# Side-chain replacements in a minibinder against a glyoxylase-like hydrolase

The target is a glyoxylase-like metal-dependent hydrolase (beta-lactamase superfamily II) from Anaerospora.

Target sequence: MKLLALRKNVFYISGILNIGVIANERDEVLLIDAGLDERTARRVKVVLEECNFQLKGIVITHAHADHFGGACCLAEQLGARIYSSEVEKGVINTPILEAVSLFGGAYPPAELRRKFFYAPKVAVHGTVSPGRAEIEGFPLEVVDLSGHTLGQVGVAVEKVLFCADSIATSGQIHKQGILKHANIEQALQTCERLKFRKELIFVPSHGPVLDTISPLIAENQASINHIVTLILNMTDKPATVEDLLAQICAKKAVTIKSLSQYYVLHLSMLAYLGYLLDHARIAVIYRDNKQFFQRTLPGITQ

Starting binder sequence: MKYELESSDGEILILKDLKKDLEEKLKDPSFTIGVFEKKGDQLNFFYNKKEGKVLDVFIGKKAKAEDITIDELAKIIEEFQK

The two are predicted to dock like this:
């Protein structure tokens, strides 16, 4: 892990997850996310100590285990206060809820209770909302980046935007086939809002730091719209969610090999189906106690 | 002298002609942050392709320069590596 400077008093710790660092003139710092686990937290602690940084607080962008899994360790060992949006706080305070949501609201099996879906519990000291804010004495802007999760936020400071998981890289789009989004309407709205951001530097949670995000915004929008189009084409005749997932995975050359991979993809499919149902683009049919989806005809539900 | 330019993704490029090879690497549309290391010290910079400028240069936490050209950056790198 390396500390890299972006602007005066704005840094990030590079890694599998990019962790934002906002400093002041007293070498006190605020982090943006906390990594996956205690091992990551210990590495972050070493980086902060080598730089003579005193940790004051952590803003968690969203309640996925790779973003807040180190927060408990940093709060206990360094006294960091934890901040998140109101929606994400519920999961951060009760981390089994990430794994529960992945398993349809039911208690998940042990494989889904592993650290990638089940972070250590940590208390959230305060909540943040989009707009100008001051957190632990650090002035910044909280940015609404909802869609990947329902309450995801980013942080803007000194013309740097920490984008969280709002924008995926080209490699992520191709590798995953179906990007994880909890709310497709929000994800599309976030793409539109990002088009109007004027920052000089963009720091996604995964991948390289960017001087422009316009090409990736377009690619992310196209990826979402492509999945929508595939579902509509594959529901000319009634299809189950399992049929749709299998056909899309085949088209994207994705092979499902684990329980966790299946449920991540299935959750994403439900987000698309919910979006399409709400827009009356598909309808539900029940046959022999099986649930099917079928594309609607223009003018039937007007 | 050989210079080892590290990108933010950890890729390392050996620069034999510092200025020439740096100018060529900065044409890469995916490149933004470069890093040079010397005995536990670090120089990092951010290149803005739209303006054709280096926005900032840091040695450790300390700002060294801002809004400079590639020629000015090359001189700073040469001094850092001495």
């Amino acid at each position: 892990m390396k500390l890299l400077a972006l602007r005066k008093n704005v840094f990030y710790i590079s890694g599998i997850l990019n962790i934002g660092v906002i400093a002041n003139e007293r070498d006190e710092v605020l982090l943006i996310d906390a990594g996956l686990d205690e091992r990551t937290a210990r590495r972050v602690k070493v980086v902060l100590e080598e730089c003579n940084f005193q940790l004051k607080g952590i803003v968690i962008t969203h309640a996925h285990a790779d973003h807040f899994g180190g927060a408990c360790c940093l709060a206990e060992q360094l006294g960091a206060r934890i901040y998140s949006s109101e929606v994400e706080k519920g999961v951060i305070n009760t981390p089994i809820l990430e794994a529960v949501s992945l398993f349809g609201g039911a208690y998940p099996p042990a494989e889904l209770r592993r650290k990638f879906f089940y972070a250590p519990k940590v208390a959230v000291h305060g909540t943040v909302s989009p707009g100008r804010a001051e957190i632990e004495g650090f002035p910044l802007e909280v940015v609404d980046l909802s869609g990947h999760t329902l309450g995801q936020v980013g942080v803007a400071v000194e013309k740097v935007l920490f984008c969280a998981d709002s924008i995926a890289t080209s490699g992520q789009i191709h590798k995953q086939g179906i990007l994880k989004h909890a709310n497709i309407e929000q994800a599309l709205q976030t793409c539109e809002r990002l088009k109007f951001r004027k920052e000089l530097i963009f720091v996604p949670s995964h991948g390289p730091v960017l001087d422009t995000i316009s090409p990736l915004i377009a690619e992310n929008q196209a990826s979402i719209n492509h999945i929508v189009t595939l579902i509509l084409n594959m529901t000319d005749k009634p299809a189950t969610v399992e049929d749709l997932l299998a056909q899309i995975c085949a088209k994207k050359a994705v092979t499902i090999k684990s329980l966790s991979q299946y449920y991540v993809l299935h959750l994403s499919m439900l987000a698309y189906l919910g979006y399409l149902l709400d827009h009356a683009r598909i309808a539900v049919i029940y046959r022999d106690n099986k649930q099917f989806f079928q594309r609607t005809l223009p003018g039937i539900t007007q | 002298m050989k210079y080892e330019l590290e990108s933010s993704d950890g890729e390392i490029l050996i620069l034999k002609d510092l200025k020439k090879d740096l100018e060529e690497k900065l044409k890469d549309p995916s490149f933004t942050i470069g890093v040079f290391e010397k005995k536990g010290d670090q120089l990092n910079f951010f290149y803005n392709k739209k303006e054709g400028k280096v926005l900032d240069v840091f040695i450790g936490k300390k700002a060294k320069a801002e809004d400079i050209t590639i020629d000015e950056l090359a001189k700073i790198i040469e001094e850092f590596q001495k």

All structures and binding effects described here are computed, and none has been tested by experiment.

## Step 1: F46S

Binder F46, on strand 4, rests against target I201, V209 and D211. With serine in its place, the design scores level with the start, which remains the current lead. S46 only grazes target L6 and I201, but binder T32 and N48 gain hydrogen bonds to the target backbone, which may offset the missing ring.

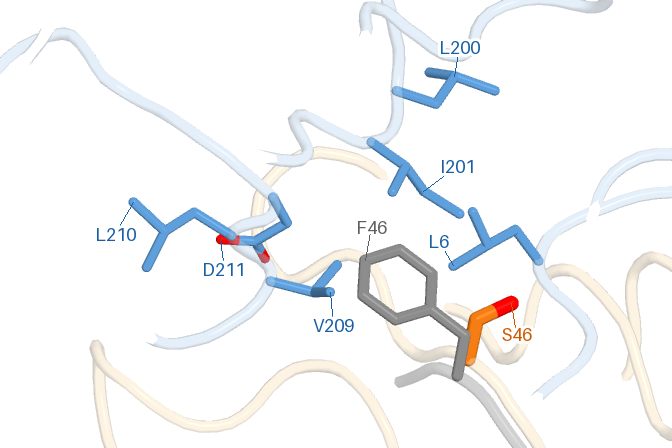
F46S near target L6, L200, I201 and V209 to D211, with the old side chain gray, the new one orange and target residues blue. Dashes in these pictures mark polar contacts in a single prediction; the discussion ignores those that don't recur across predictions.

## Step 2: I33Q

On binder strand 3, I33 lies against target Y12 and V209. Predicted affinity falls when it becomes glutamine. Q33 touches target L4 and Y12 and hydrogen-bonds to Y12 and the A5 backbone, but leaves V209, while binder Q42 loses its bond to the target L3 backbone. The new bonds probably fail to repay the cost of stripping water from an amide in a largely nonpolar patch.

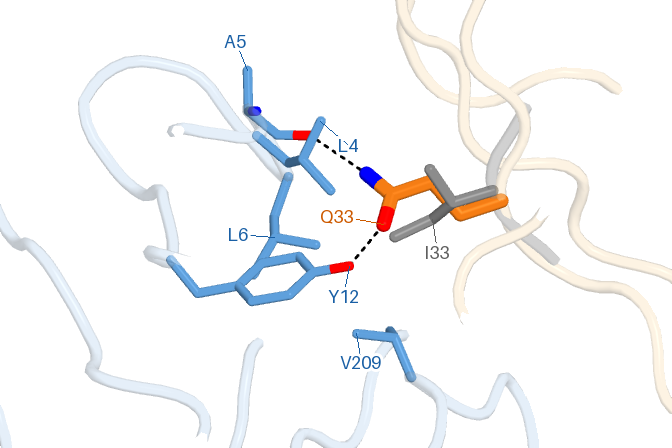
I33Q among target L4, A5, L6, Y12 and V209.

## Step 3: K61E

This replacement reverses the charge of binder K61, a loop residue that lies against target F11 and F53, forms a salt bridge with D27 and hydrogen-bonds to the C51 backbone. The variant scores far below the current lead. E61 retains only a contact with C51. Lysine seems suited here because its hydrocarbon stem can cover aromatic rings while its amine reaches oxygen atoms; glutamate is shorter and would repel D27.

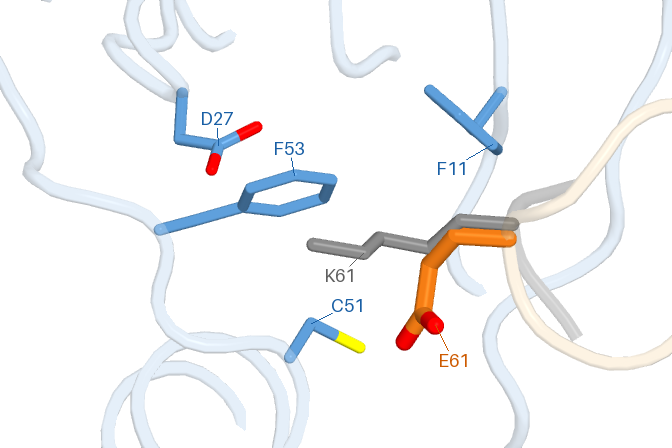
K61E with target F11, D27, C51 and F53.

## Step 4: N44K

Binder N44, on strand 4, fits against target L4 and A5 and hydrogen-bonds to the A5 backbone. With lysine here, predicted affinity falls sharply. The binder can no longer be placed reliably, so its new contacts are unknown. A long, charged chain plausibly cannot reproduce the fit of a compact amide against the backbone.

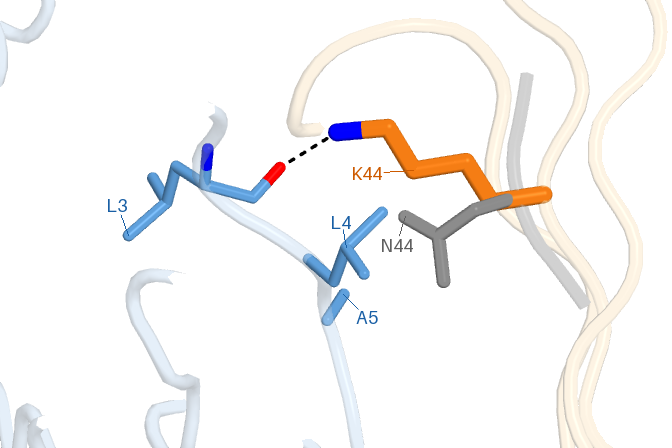
N44K beside target L3, L4 and A5.

## Step 5: E37K

Lysine replaces binder E37, which reaches from strand 3 to form a salt bridge with target K2. Predicted affinity hardly moves, and the current lead stands. The variant tolerates like charges close together, perhaps because these flexible side chains are screened by water and binder E6 still pairs with K2.

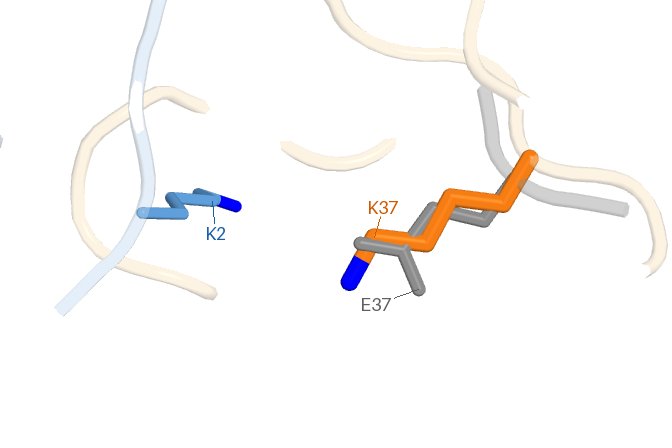
E37K next to target K2.

## Step 6: F58D

The ring of binder F58, on strand 5, covers target A5, L6, R7 and K8. Aspartate at this position scores far below the current lead. D58 reaches only A5, and the nearby salt bridge from binder D56 to target R7 disappears. The ring likely provides a broad packing surface and also helps hold its neighbor in position.

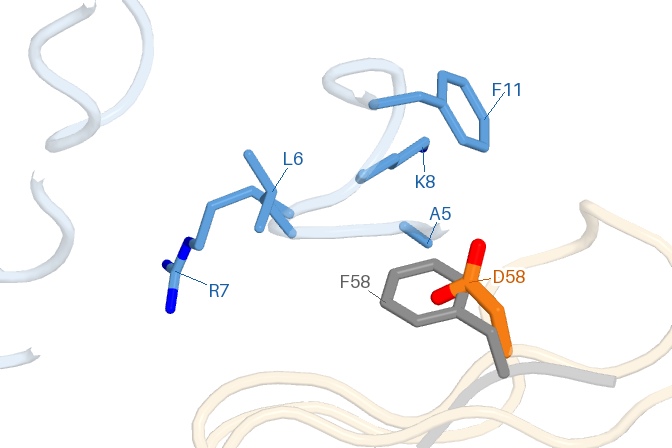
F58D with target A5 to K8 and F11.

## Step 7: S8A

Binder S8 sits in a loop, only brushing target Y12, S14, P208 and V209. Predicted affinity rises with alanine, and this variant becomes the current lead. The A8 backbone hydrogen-bonds to target S14, and binder N48 bonds to the target L200 backbone. Meanwhile, binder K49 loses its salt bridge to target D211, and binder T32 its packing against target V209. Removing a hydroxyl from mostly nonpolar surroundings may let the loop settle more comfortably.

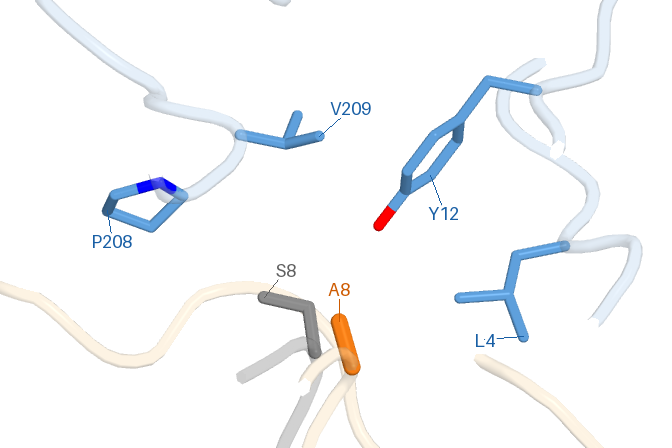
S8A near target L4, Y12, P208 and V209.

## Step 8: E37D+N44L

Binder E37, the partner of target K2, is shortened to aspartate, while binder N44, bonded to the target A5 backbone, becomes leucine. Together they score far below the current lead, and no dependable binding arrangement emerges. Neither replacement is isolated, but N44L is the likelier cause: position 37 tolerates even charge reversal, whereas leucine's side chain cannot make the hydrogen bond of N44.

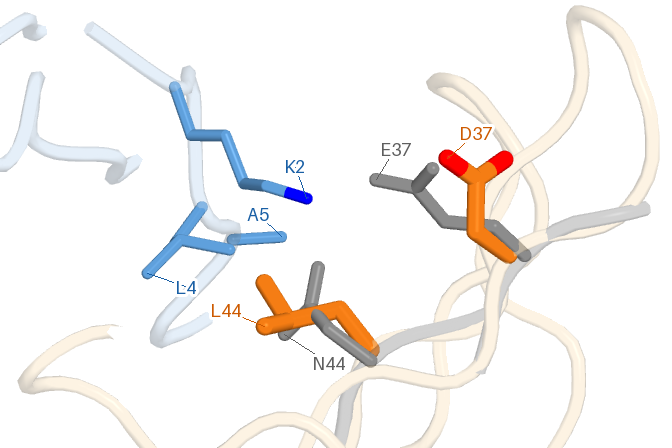
E37D+N44L overlaid on the earlier design's pose, with target K2, L4 and A5.

## Step 9: S30N

Binder loop residue S30 makes only glancing contact with target P208. The asparagine variant scores above the current lead and succeeds it, carrying S8A along. N30 now rests against P208, with no other contact changing. Its extra reach probably closes a small gap over the proline ring.

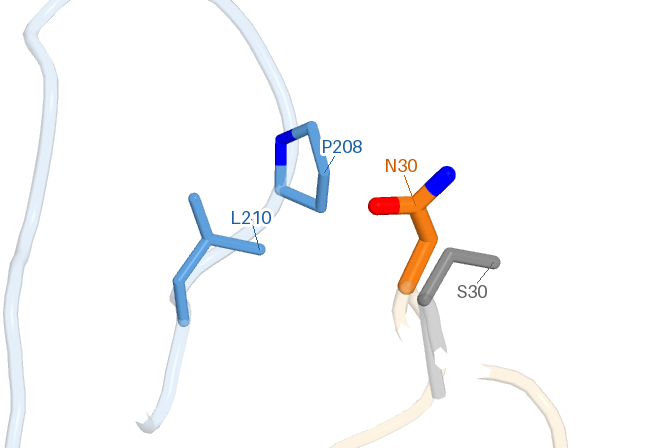
S30N beside target P208 and L210.

## Step 10: D56P

On binder strand 5, D56 lies against target R7 and forms a salt bridge with it. Proline brings a steep fall in predicted affinity. P56 merely skims target L6, and binder N48 and E51 lose contacts with target L200. Proline removes both the charge and a backbone NH, so a distorted strand may add to the cost of the broken salt bridge.

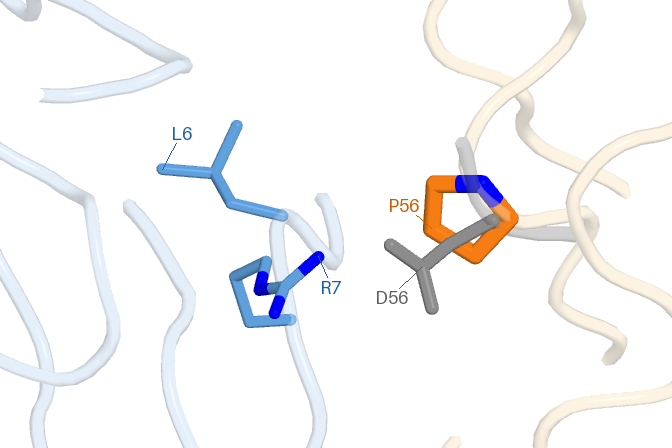
D56P with target L6 and R7.

## Step 11: I33V

Valine trims one carbon from binder I33, which touches target Y12 and V209. The result scores about even with the current lead and is not kept. V33 holds on to V209 and trades Y12 for target L4. Taken with I33Q, this suggests that nonpolar character matters more here than exact size.

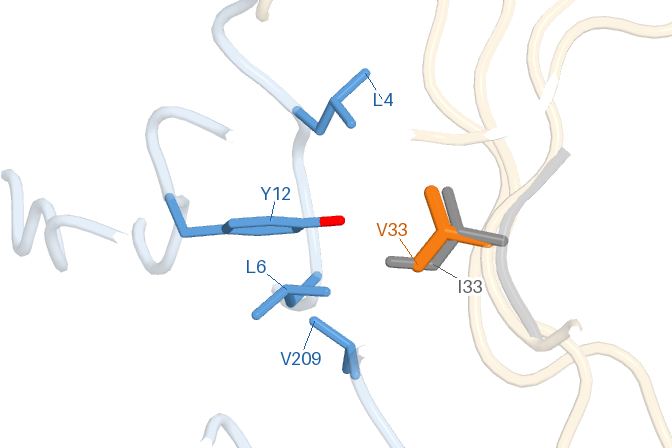
I33V among target L4, L6, Y12 and V209.

## Step 12: T32V

Binder T32, in a loop, hydrogen-bonds to the backbone of target V209 and leans on L210 and D211. Predicted affinity falls a long way with valine. V32 touches V209 and D211 without the hydrogen bond, and binder N48 and E51 disengage from target L200. Since valine has nearly the shape of threonine, the missing hydroxyl is the probable cause.

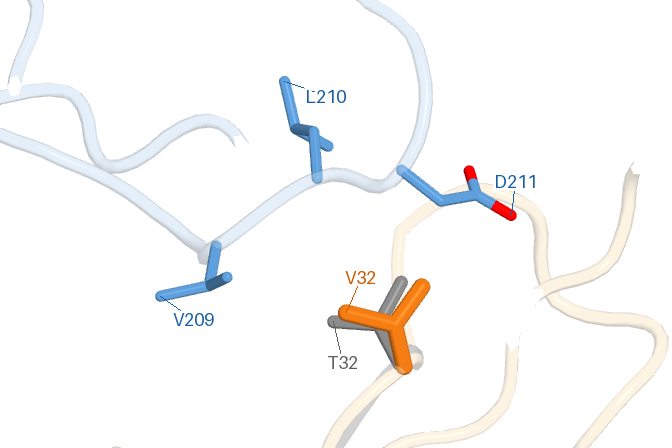
T32V against target V209, L210 and D211.

## Step 13: V35I+N48H

Binder V35, on strand 3, scarcely reaches target L4, while binder N48, on strand 4, bonds to the target L200 backbone and touches D211. Enlarging both makes predicted affinity rise, and the pair joins the current lead. I35 sits against L4, and H48 contacts both L200 and D211, hydrogen-bonding to the backbone of each. Binder A8 loses its bond to target S14, and binder F46 its contact with target V209. Fuller packing and the histidine bridge are both plausible contributors, but their shares cannot be separated.

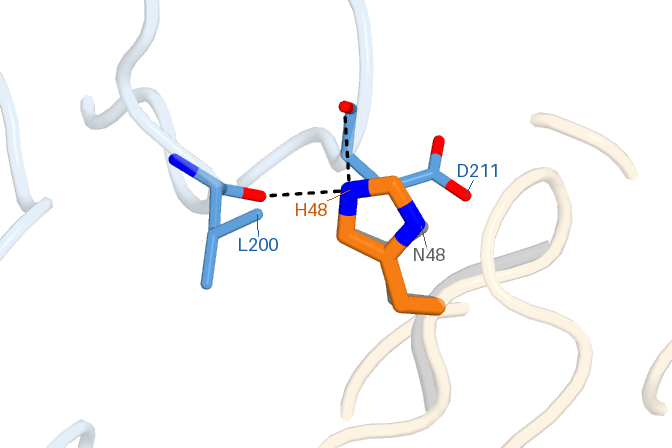
N48H with target L200 and D211.

## Step 14: T32M+F58D

Methionine replaces binder T32, bonded to the target V209 backbone, and aspartate replaces binder F58, which spans target A5 to K8. This combination scores far below the current lead. M32 still touches target L210 and D211 but lacks the hydrogen bond; D58 meets only A5, and binder D56 again loses its salt bridge to target R7. F58D alone is very costly in step 6, so the part played by T32M is uncertain.

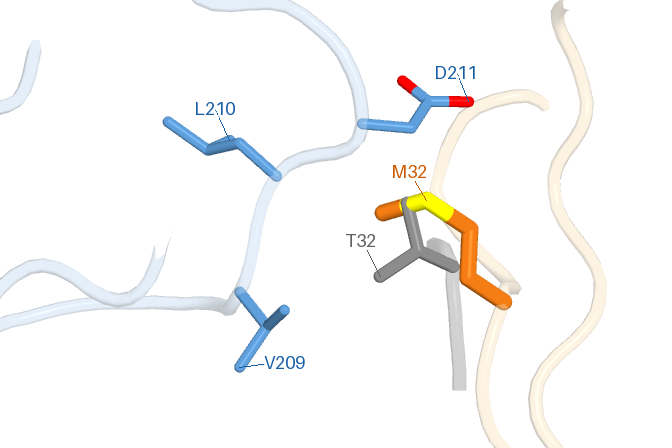
T32M against target V209, L210 and D211.

## Step 15: D67N

Binder D67, on strand 6, has no lasting contact with the target. Neutralizing it to asparagine leaves predicted affinity essentially unchanged, and the current lead stays. N67 also remains out of contact. The bond from binder A8 to target S14 returns without evident benefit, which cautions against making it the whole explanation for step 7.

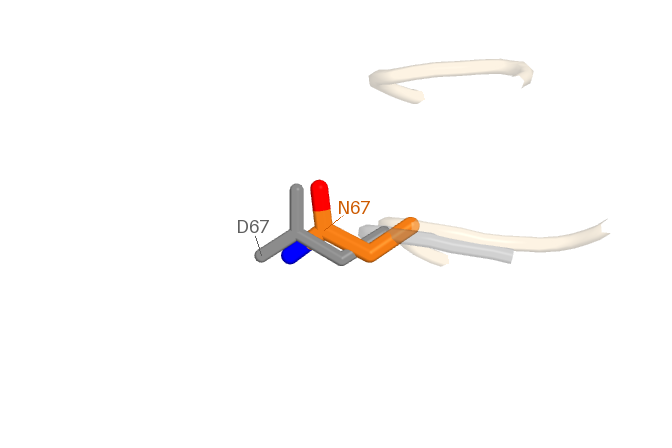
D67N, with no target residue near enough to show.

## Step 16: P29I+F46L

Binder P29, in a loop, lightly brushes target L210, and binder F46 lies against target I201 and D211. When they become isoleucine and leucine, predicted affinity falls greatly. I29 finds no stable partner, and L46 shifts to target L6. Binder F31 takes over the target's V209 to D211 stretch, where binder T32 loses its hydrogen bond and packing. Because position 46 tolerates serine, a loop rearranged by the loss of proline is a reasonable suspect, though neither replacement is tested alone.

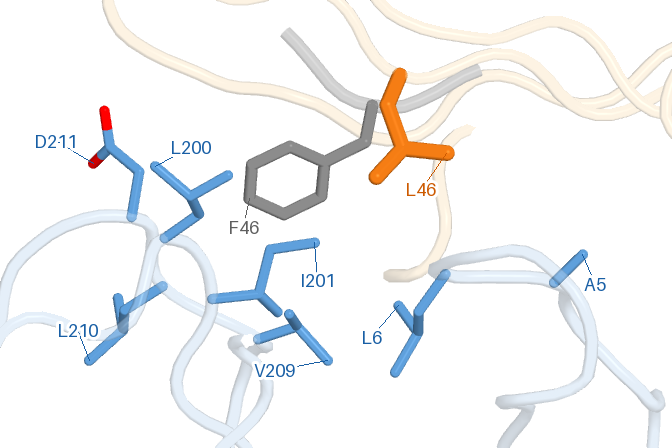
F46L near target A5, L6, L200, I201 and V209 to D211.

## Step 17: E37Q

Glutamine removes the charge with which binder E37 pairs with target K2. The variant scores on a par with the current lead and is not adopted. Q37 makes only faint contact with K2, and binder A8 regains its bond to target S14. As with E37K, the salt bridge appears dispensable.

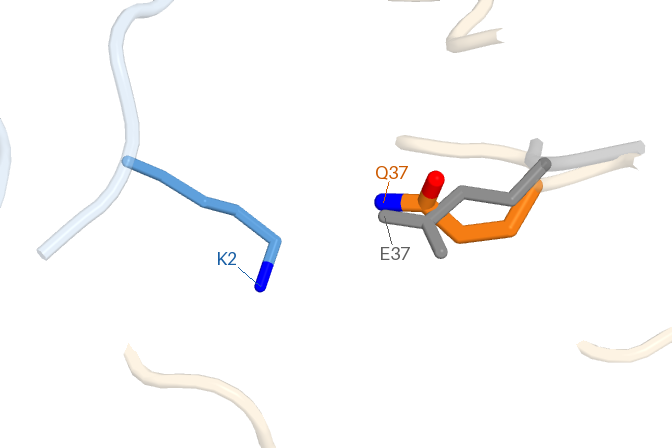
E37Q next to target K2.

## The final design

The best design is that of step 13, S8A+S30N+V35I+N48H. It scores far above the start, and its interface is predicted with confidence.

Final binder sequence: MKYELESADGEILILKDLKKDLEEKLKDPNFTIGIFEKKGDQLNFFYHKKEGKVLDVFIGKKAKAEDITIDELAKIIEEFQK

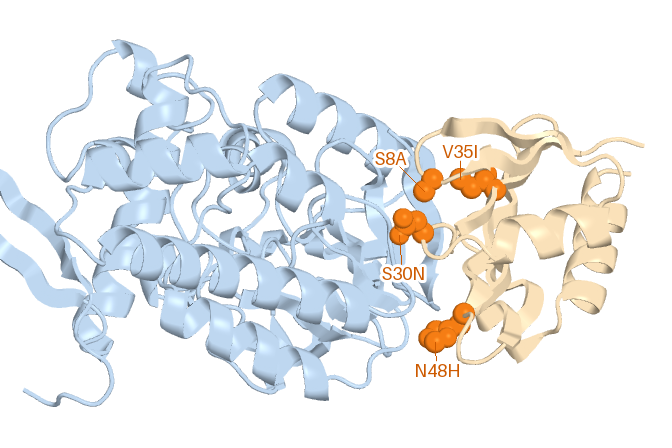
The final complex, with the target pale blue, the binder pale orange and the side chains changed from the start as orange spheres.

## What this target wants from a binder

The predictions favor a binder that holds two stretches of the target, K2 to K8 and L200 to D211, with short polar side chains bonded to the backbone. Binder N44 supplies an amide for target A5, and binder T32 a hydroxyl for target V209. The models also favor a broad ring at binder 58, aspartate at 56 for target R7, and lysine at binder 61, where target D27 lies close to aromatic rings.

Around these anchors, the favored changes are modest: alanine at binder 8, asparagine at 30 to reach target P208, and isoleucine at binder 35 together with histidine at 48. Position 33 prefers a branched nonpolar side chain, while 37 and 67 tolerate changes of charge and 46 accepts serine.

The predictions argue against acidic residues at binder 58 or 61, proline at 56, glutamine at 33, giving up the hydrogen bonds of 32 or 44, and the P29I+F46L pair. They also suggest judging each contact in its setting: reversing a charge is harmless at 37, which has only a salt bridge, but very costly at 61, where the same side chain also packs and hydrogen-bonds.